# Fitting a nanobody to a PqqD family protein

The site on this PqqD family protein from Pseudomonadota posed a mixed chemical problem. A hydrophobic patch between helices lay beside an exposed strand edge, with acidic and basic side chains around its rim. A binder had to cover the patch while satisfying the polar groups nearby.

Target sequence: MPEEKLQRSKDLLGAAVGEEFLMMSIEKGSYFSLNSVGARIWELLENPLTVGELVIRLAEEYDVSPDTCRNEVETFLTALRERGMLN

Starting nanobody (VHH) sequence: EVQLVESGGGLVQAGDSLRLSCTASGRTLSTDTVAWFRQAPGKEREFVSVILVYFGLTDYADSVRGRFSISADSAKNTVYLQMNSLKPEDTAVYYCAVMRPGVTDIDDLLEGVAHWGQGTQVTVSS

Backbone model:
């Protein structure tokens, strides 16, 4: 089964604000914040990646089991899609 | 076995700020989706704000966006709601809630609650 590459929506603006990362959709007028872990995911998706690639990178960086990491990543990506942050 | 205890409510004047806390026992919030809801007398319970604690993704109802801020302190197993520029229409009982796994869409949050807190009263006078 081919894995789809995740890609950031092009209409988002982002900036670090203190220890958080603030994201805004200009078209929807919505904004969101992320902590450093969420911001790392956003940074990694500067170039398209599969979920599997993303989980591998994060599990190493954050010393978390791959199964736990995948579950949390998939929940997060679902939330991003619902908010128009991914294509 | 899971308990969510809200605190920080009270009576304030319009324009004031207030910070609510939601502390969990019997569960670690660090990988949870946690939301605040509120219910004014005679009205349905409505969504206020949500945080995906692990990644810090936050979202808000339009009526509070820009005035309220949700955050988490995993070391204290606590989620906060900072409420600024309070208005009389913010008067309500505020509830924190932990979602069932995978529930993140604002439209699904109310039906997707796994655990409710007991609520804390916020009253904003003119």
């Amino acid at each position: 089964m081919p894995e789809e590459k995740l890609q950031r929506s092009k209409d988002l603006l982002g900036a670090a604000v203190g220890e958080e990362f603030l994201m805004m959709s200009i078209e929807k007028g919505s904004y969101f914040s992320l902590n450093s872990v969420g911001a790392r995911i956003w940074e990694l998706l500067e170039n398209p990646l599969t979920v599997g690639e993303l989980v591998i990178r994060l599990a190493e960086e954050y010393d978390v089991s791959p199964d736990t990491c995948r579950n949390e990543v998939e929940t997060f990506l679902t939330a991003l899609r619902e908010r128009g942050m991914l294509n | 076995e899971v308990q969510l205890v809200e605190s920080g409510g009270g009576l304030v004047q319009a324009g004031d700020s207030l910070r609510l806390s939601c502390t969990a026992s019997g569960r670690t919030l660090s990988t949870d989706t946690v939301a605040w809801f509120r219910q004014a007398p005679g009205k349905e319970r409505e969504f206020v704000s949500v945080i995906l604690v692990y990644f810090g993704l936050t979202d808000y109802a339009d009526s509070v966006r820009g005035r309220f801020s949700i955050s988490a302190d995993s070391a204290k197993n606590t989620v906060y709601l900072q409420m600024n520029s309070l208005k009389p229409e913010d008067t309500a009982v505020y509830y924190c809630a932990v979602m069932r796994p995978g529930v993140t869409d604002i439209d699904d949050l109310l039906e997707g609650v796994a655990h409710w807190g007991q609520g804390t009263q916020v009253t904003v006078s003119s």

All structures here were modelled, so every binding effect is a prediction rather than a measurement. Numbering runs sequentially along each chain, not by an antibody scheme.

In the starting model, the binder's CDR2 laid Leu52, Phe55 and Leu57 around target Phe76 and hydrogen-bonded to target Ser33 and Asn35. Its CDR3 reached target Glu82 and Arg83, and CDR1 touched target Glu72. Every substitution below was made in the binder, on the best design so far, called the baseline.

## 1. p.Gly56Thr

For the p.Gly56Thr variant, predicted affinity declined. Gly56 in CDR2 had only grazed target Ser33, Leu34 and Asn35, yet with threonine there was no reliable pose. Glycine allows close approach and unusual backbone angles, and a branched side chain may have denied either.

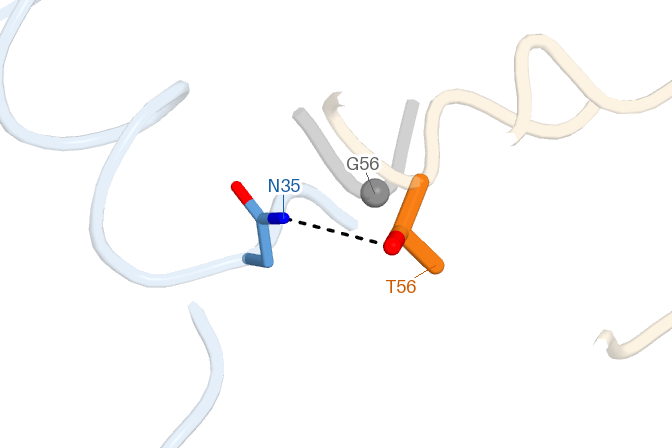
The p.Gly56Thr substitution beside target Asn35, with the old side chain gray, the new one orange and the target blue. Only one of the repeated predictions is pictured each time, with dashes for its possible hydrogen bonds; a bond that most other predictions lack is treated as absent in the text.

## 2. p.Val103Thr

The p.Val103Thr substitution was computed to be neutral for binding. Neither residue at this CDR3 position held a steady target contact, which probably explains why swapping a methyl for a hydroxyl mattered little. Binder Leu57 lost its contact with target Leu80, and the baseline was retained.

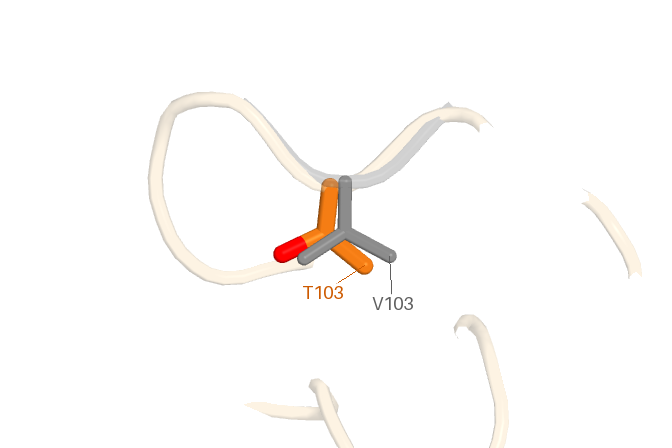
The p.Val103Thr substitution, with no target residue near enough to draw.

## 3. p.Asp59Ile

The p.Asp59Ile variant was predicted to engage the target less strongly than the baseline did. Asp59 in CDR2 had rested against target Arg83 and formed a salt bridge with it. Isoleucine cannot pair with that charge, a likely reason the variant lacked a dependable pose.

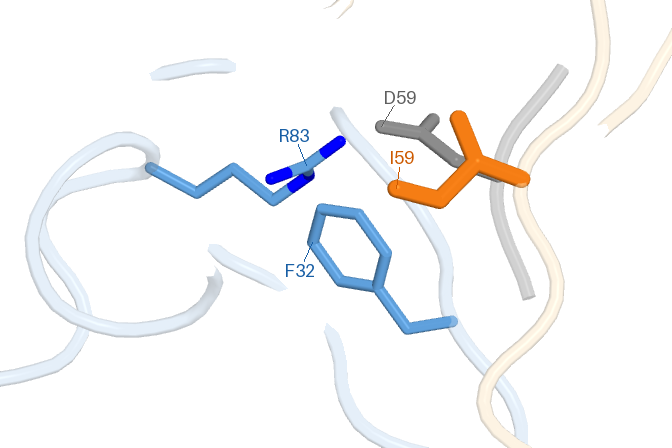
The p.Asp59Ile substitution near target Phe32 and Arg83.

## 4. p.Asp59Leu

With p.Asp59Leu, expected affinity fell. Leucine is closer to aspartate in shape, but it too removed the carboxylate facing target Arg83 and left the pose uncertain. Together, the two variants suggested that hydrophobic bulk could not replace the charge.

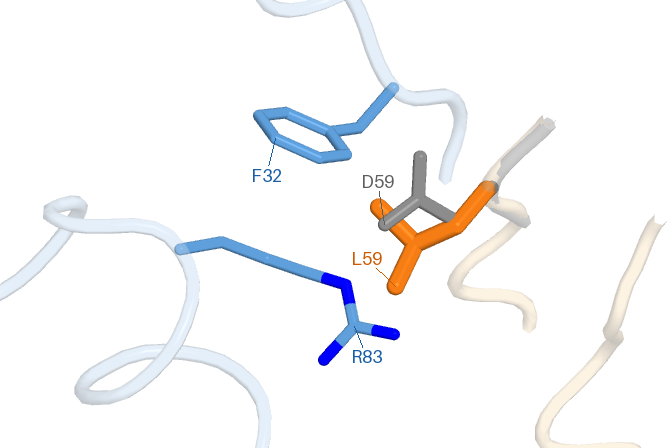
The p.Asp59Leu variant laid onto the baseline pose, near target Phe32 and Arg83.

## 5. p.Phe55Tyr, p.Gly56Lys and p.Leu57Ile

Together, p.Phe55Tyr, p.Gly56Lys and p.Leu57Ile were predicted to destabilize binding. Phe55 had packed against target Val37, Gly38, Ile41, Glu72, Val73 and Phe76, while Leu57 covered target Phe32, Leu34, Phe76 and Leu80. The variant could not be placed with confidence. A buried hydroxyl, a side chain at position 56 or altered branching at 57 could each have disturbed this close fit.

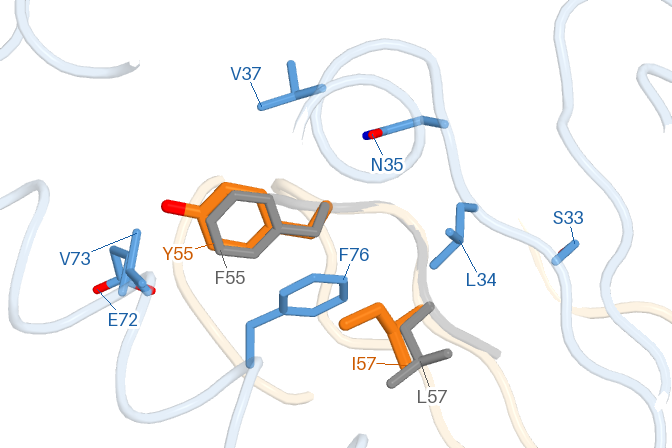
The p.Phe55Tyr and p.Leu57Ile substitutions laid onto the baseline pose, with target Leu34, Asn35, Val37 and Phe76 among the residues shown.

## 6. p.Thr31Arg, p.Tyr54Arg and p.Val103Thr

The variant carrying p.Thr31Arg, p.Tyr54Arg and p.Val103Thr was predicted to engage the target far more strongly, and it became the baseline. Thr31 in CDR1 and Tyr54 in CDR2 had merely packed against target Glu72, whereas both arginines formed salt bridges with it. Position 54 kept its backbone hydrogen bond to target Asn35 and binder Val53 gained one, though Phe55 lost touch with target Val73.

Thr103 still made no steady contact and had been neutral alone. Charge complementarity around Glu72 was therefore the likeliest explanation, but neither arginine could be credited individually.

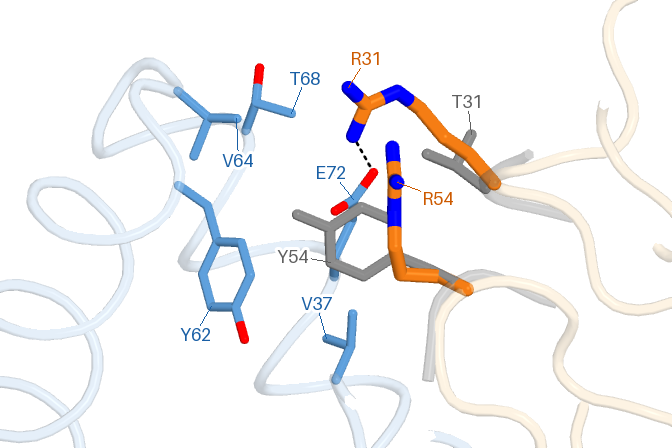
The p.Tyr54Arg and p.Thr31Arg substitutions with target Val37, Tyr62, Val64, Thr68 and Glu72.

## 7. p.Thr104Asn

For p.Thr104Asn, computed affinity dropped sharply. Thr104 in CDR3 had packed on target Ala79 and hydrogen-bonded to target Glu82, with a backbone hydrogen bond to target Arg83. Asparagine only brushed target Thr75, Glu82 and Arg83, and a new contact between binder Leu57 and Arg83 did not compensate. Threonine's compact pairing of methyl and hydroxyl apparently suited this helix face better than an amide.

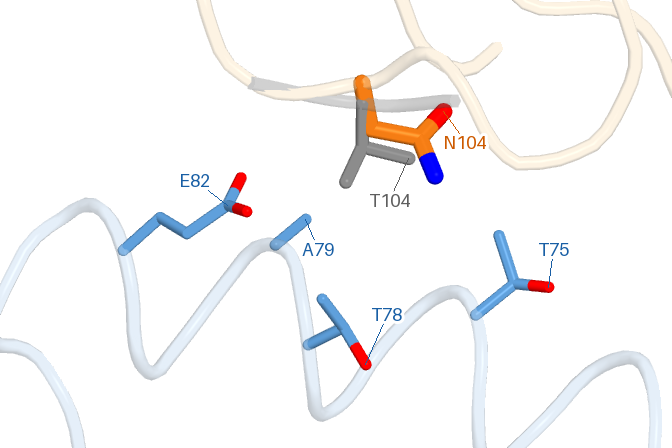
The p.Thr104Asn substitution facing target Thr75, Thr78, Ala79 and Glu82.

## 8. p.Ala114Asp

The modelled effect of p.Ala114Asp on binding was neutral. This CDR3 position made no lasting target contact as alanine or aspartate, so the added charge presumably had nothing to pair with. It was not carried forward.

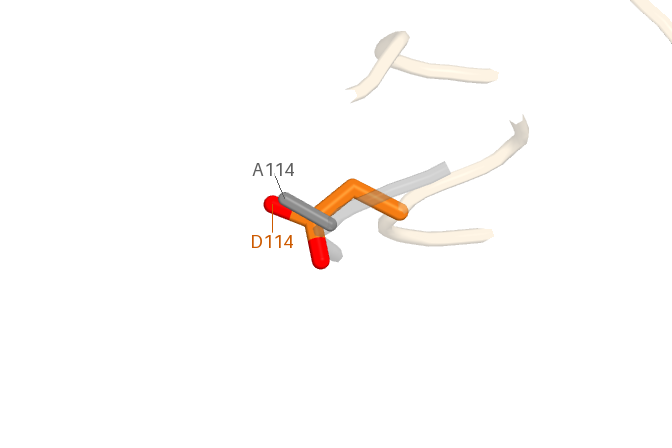
The p.Ala114Asp substitution, with no target residue within drawing range.

## 9. p.Ile106Lys

The p.Ile106Lys variant was expected to engage the target about as strongly as the baseline, which stayed in place. Both side chains at this CDR3 position only skimmed target Arg83. A flexible lysine at the margin could probably keep its charge away from the arginine.

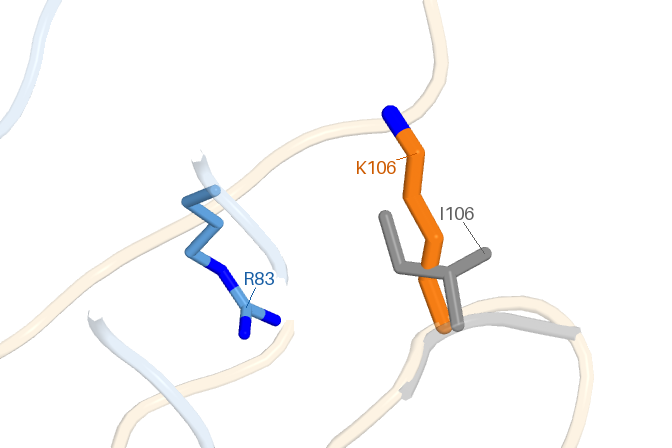
The p.Ile106Lys substitution beside target Arg83.

## 10. p.Gly56Arg

With p.Gly56Arg, predicted affinity declined steeply. Glycine's light contact with target Ser33 through Asn35 gave way to a model with no trustworthy pose. Since the much smaller threonine had also been unfavorable, limited room or backbone strain seemed a better explanation than charge.

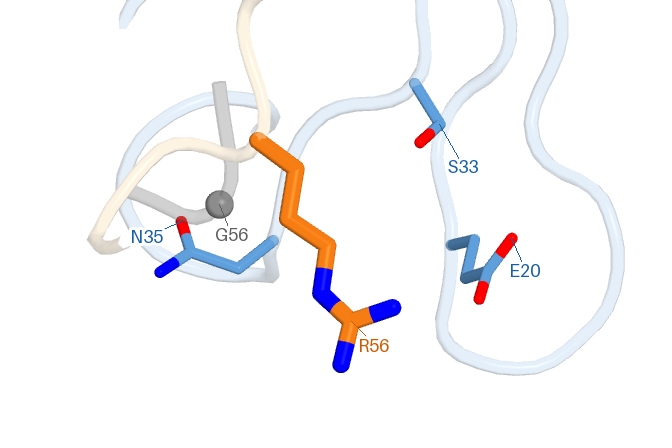
The p.Gly56Arg substitution near target Glu20, Ser33 and Asn35.

## 11. p.Thr104Lys

The p.Thr104Lys substitution was computed to be strongly destabilizing for binding. Lysine could in principle pair with target Glu82, but no convincing pose emerged. Like asparagine, it probably could not reproduce threonine's short-range packing on target Ala79 and hydrogen bond to Glu82.

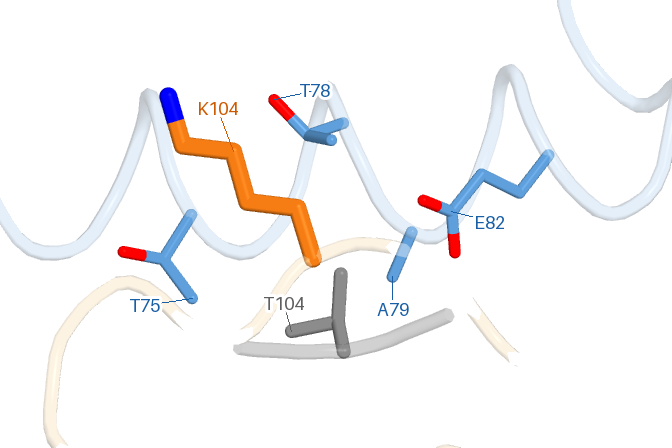
The p.Thr104Lys substitution with target Thr75, Thr78, Ala79 and Glu82.

## 12. p.Leu52Val, p.Gly56Met and p.Asp59Gln

The variant combining p.Leu52Val, p.Gly56Met and p.Asp59Gln was predicted to bind far less strongly than the baseline, and its placement was unresolved. It shortened a side chain that had packed on target Phe76, replaced the glycine and removed the charge facing target Arg83. Earlier variants made the last two plausible culprits, but their effects could not be separated.

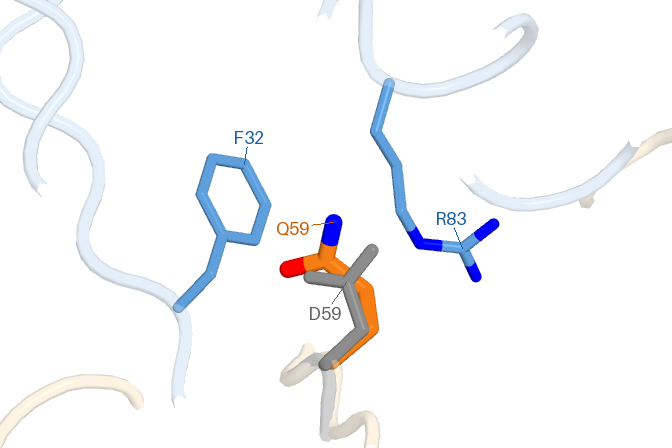
The p.Asp59Gln substitution laid onto the baseline pose, near target Phe32 and Arg83.

## 13. p.Phe55Val, p.Gly102Asp and p.Ile106Glu

For the variant with p.Phe55Val, p.Gly102Asp and p.Ile106Glu, expected affinity fell a long way, and no secure pose remained. Valine would fill much less of the hollow that Phe55 had occupied among target Val37, Gly38, Ile41 and Phe76. However, two acids also entered CDR3, where Gly102 had grazed target Thr75 and Ile106 target Arg83, so the lost ring was only one candidate.

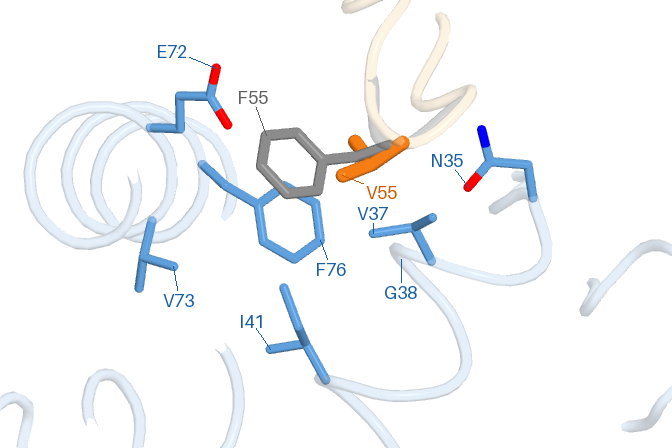
The p.Phe55Val substitution laid onto the baseline pose, with target Val37, Gly38, Ile41 and Phe76 among its neighbors.

## 14. p.Gly56Gln

The p.Gly56Gln substitution was predicted to destabilize binding severely. An uncharged, flexible side chain next to target Ser33 through Asn35 again left the pose undefined. That supported the inference that this position needed glycine's small size or backbone freedom.

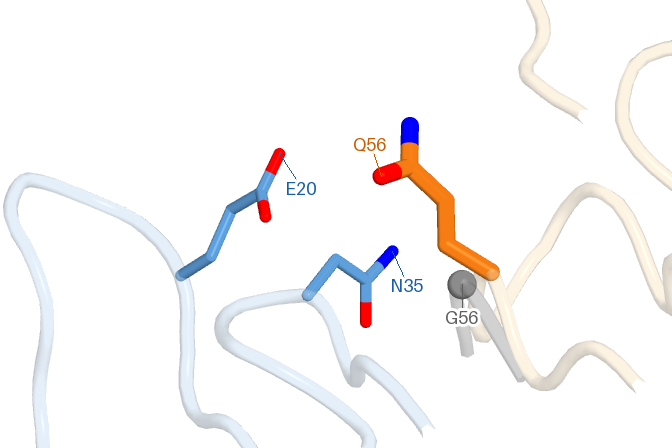
The p.Gly56Gln substitution near target Glu20 and Asn35.

## 15. p.Arg31Ser, p.Leu52Ile and p.Asp59Glu

The variant with p.Arg31Ser, p.Leu52Ile and p.Asp59Glu was predicted to engage the target about as strongly as the baseline and was not adopted. Ser31 replaced the salt bridge to target Glu72 with a hydrogen bond. Ile52 left target Phe76 and only brushed target Ala79, with which binder Leu57 lost contact. Glu59 preserved the salt bridge to target Arg83.

This suggested that either acid could serve at position 59 and that the bridge from position 31 was dispensable, although opposing effects might have cancelled.

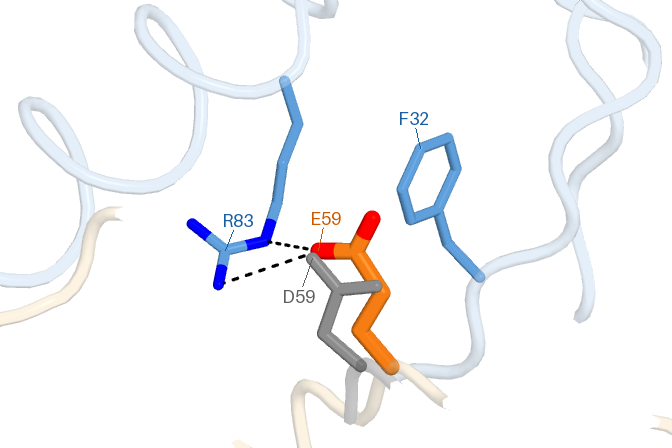
The p.Asp59Glu substitution near target Phe32 and Arg83.

## 16. p.Arg31Lys

For p.Arg31Lys, predicted affinity improved, and the variant became the baseline. Arginine had packed against target Glu72 and formed a salt bridge, whereas lysine scarcely touched it. The contacts did not explain the gain, though they again suggested that a direct bridge from this position was unnecessary.

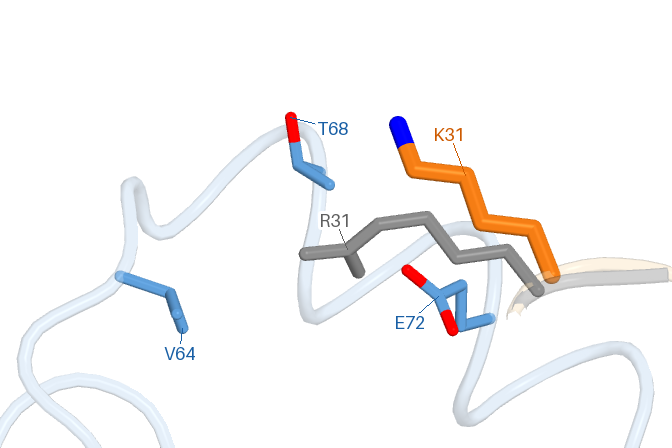
The p.Arg31Lys substitution with target Val64, Thr68 and Glu72.

## 17. p.Asp32Leu

The p.Asp32Leu substitution was computed to destabilize binding. Neither side chain at this CDR1 position made steady contact with the target, so the interface offered no direct explanation. An effect on the loop's own conformation was possible.

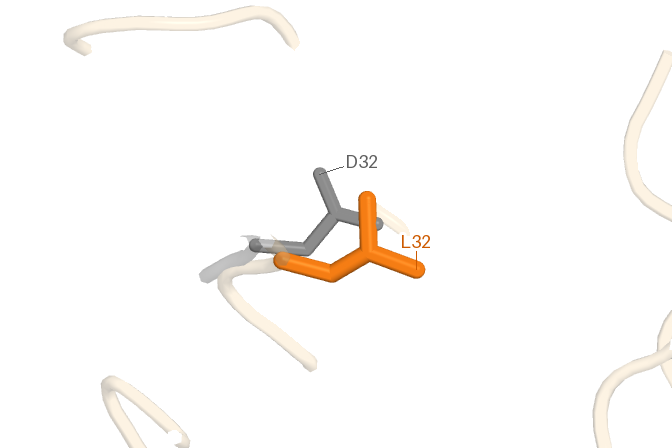
The p.Asp32Leu substitution, with no target residue close enough to show.

## The resulting design and what the target wants

The best design was variant 16, which differed from the start by p.Thr31Lys, p.Tyr54Arg and p.Val103Thr. It was predicted to bind far better than the starting nanobody, with moderate confidence in the modelled interface.

Final sequence: EVQLVESGGGLVQAGDSLRLSCTASGRTLSKDTVAWFRQAPGKEREFVSVILVRFGLTDYADSVRGRFSISADSAKNTVYLQMNSLKPEDTAVYYCAVMRPGTTDIDDLLEGVAHWGQGTQVTVSS

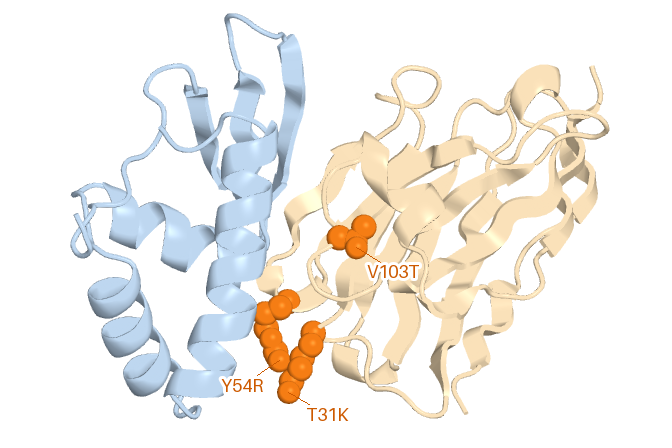
The final complex, with the target pale blue, the binder pale orange and the side chains that differ from the start as orange spheres.

The predictions favored a hydrophobic CDR2 core. Binder Phe55 sat among target Val37, Gly38, Ile41 and Phe76, with its backbone bonded to target Asn35. Binder Leu57 covered target Phe32, Leu34, Phe76, Ala79, Leu80 and Met85, while Leu52 added packing on Phe76 and Thr58 hydrogen-bonded to target Ser33. These assignments rested mainly on contacts, since none of those binder residues was changed alone.

Around the core, the models favored complementary charges: arginine at binder position 54 facing target Glu72, and an acid at 59 facing target Arg83. Lysine was preferred to arginine at 31, despite making little contact. In CDR3, the small hydroxyl-bearing Thr104 suited target Ala79 and Glu82. Binder Asp105 also met Glu82 through a backbone hydrogen bond, but their like charges were close, and no alternative was tried.

The predictions argued against replacing binder Gly56, removing the acid at 59, putting longer side chains at 104 or introducing leucine at 32. The single substitutions at binder positions 103, 106 and 114, which had little or no target contact, made little computed difference.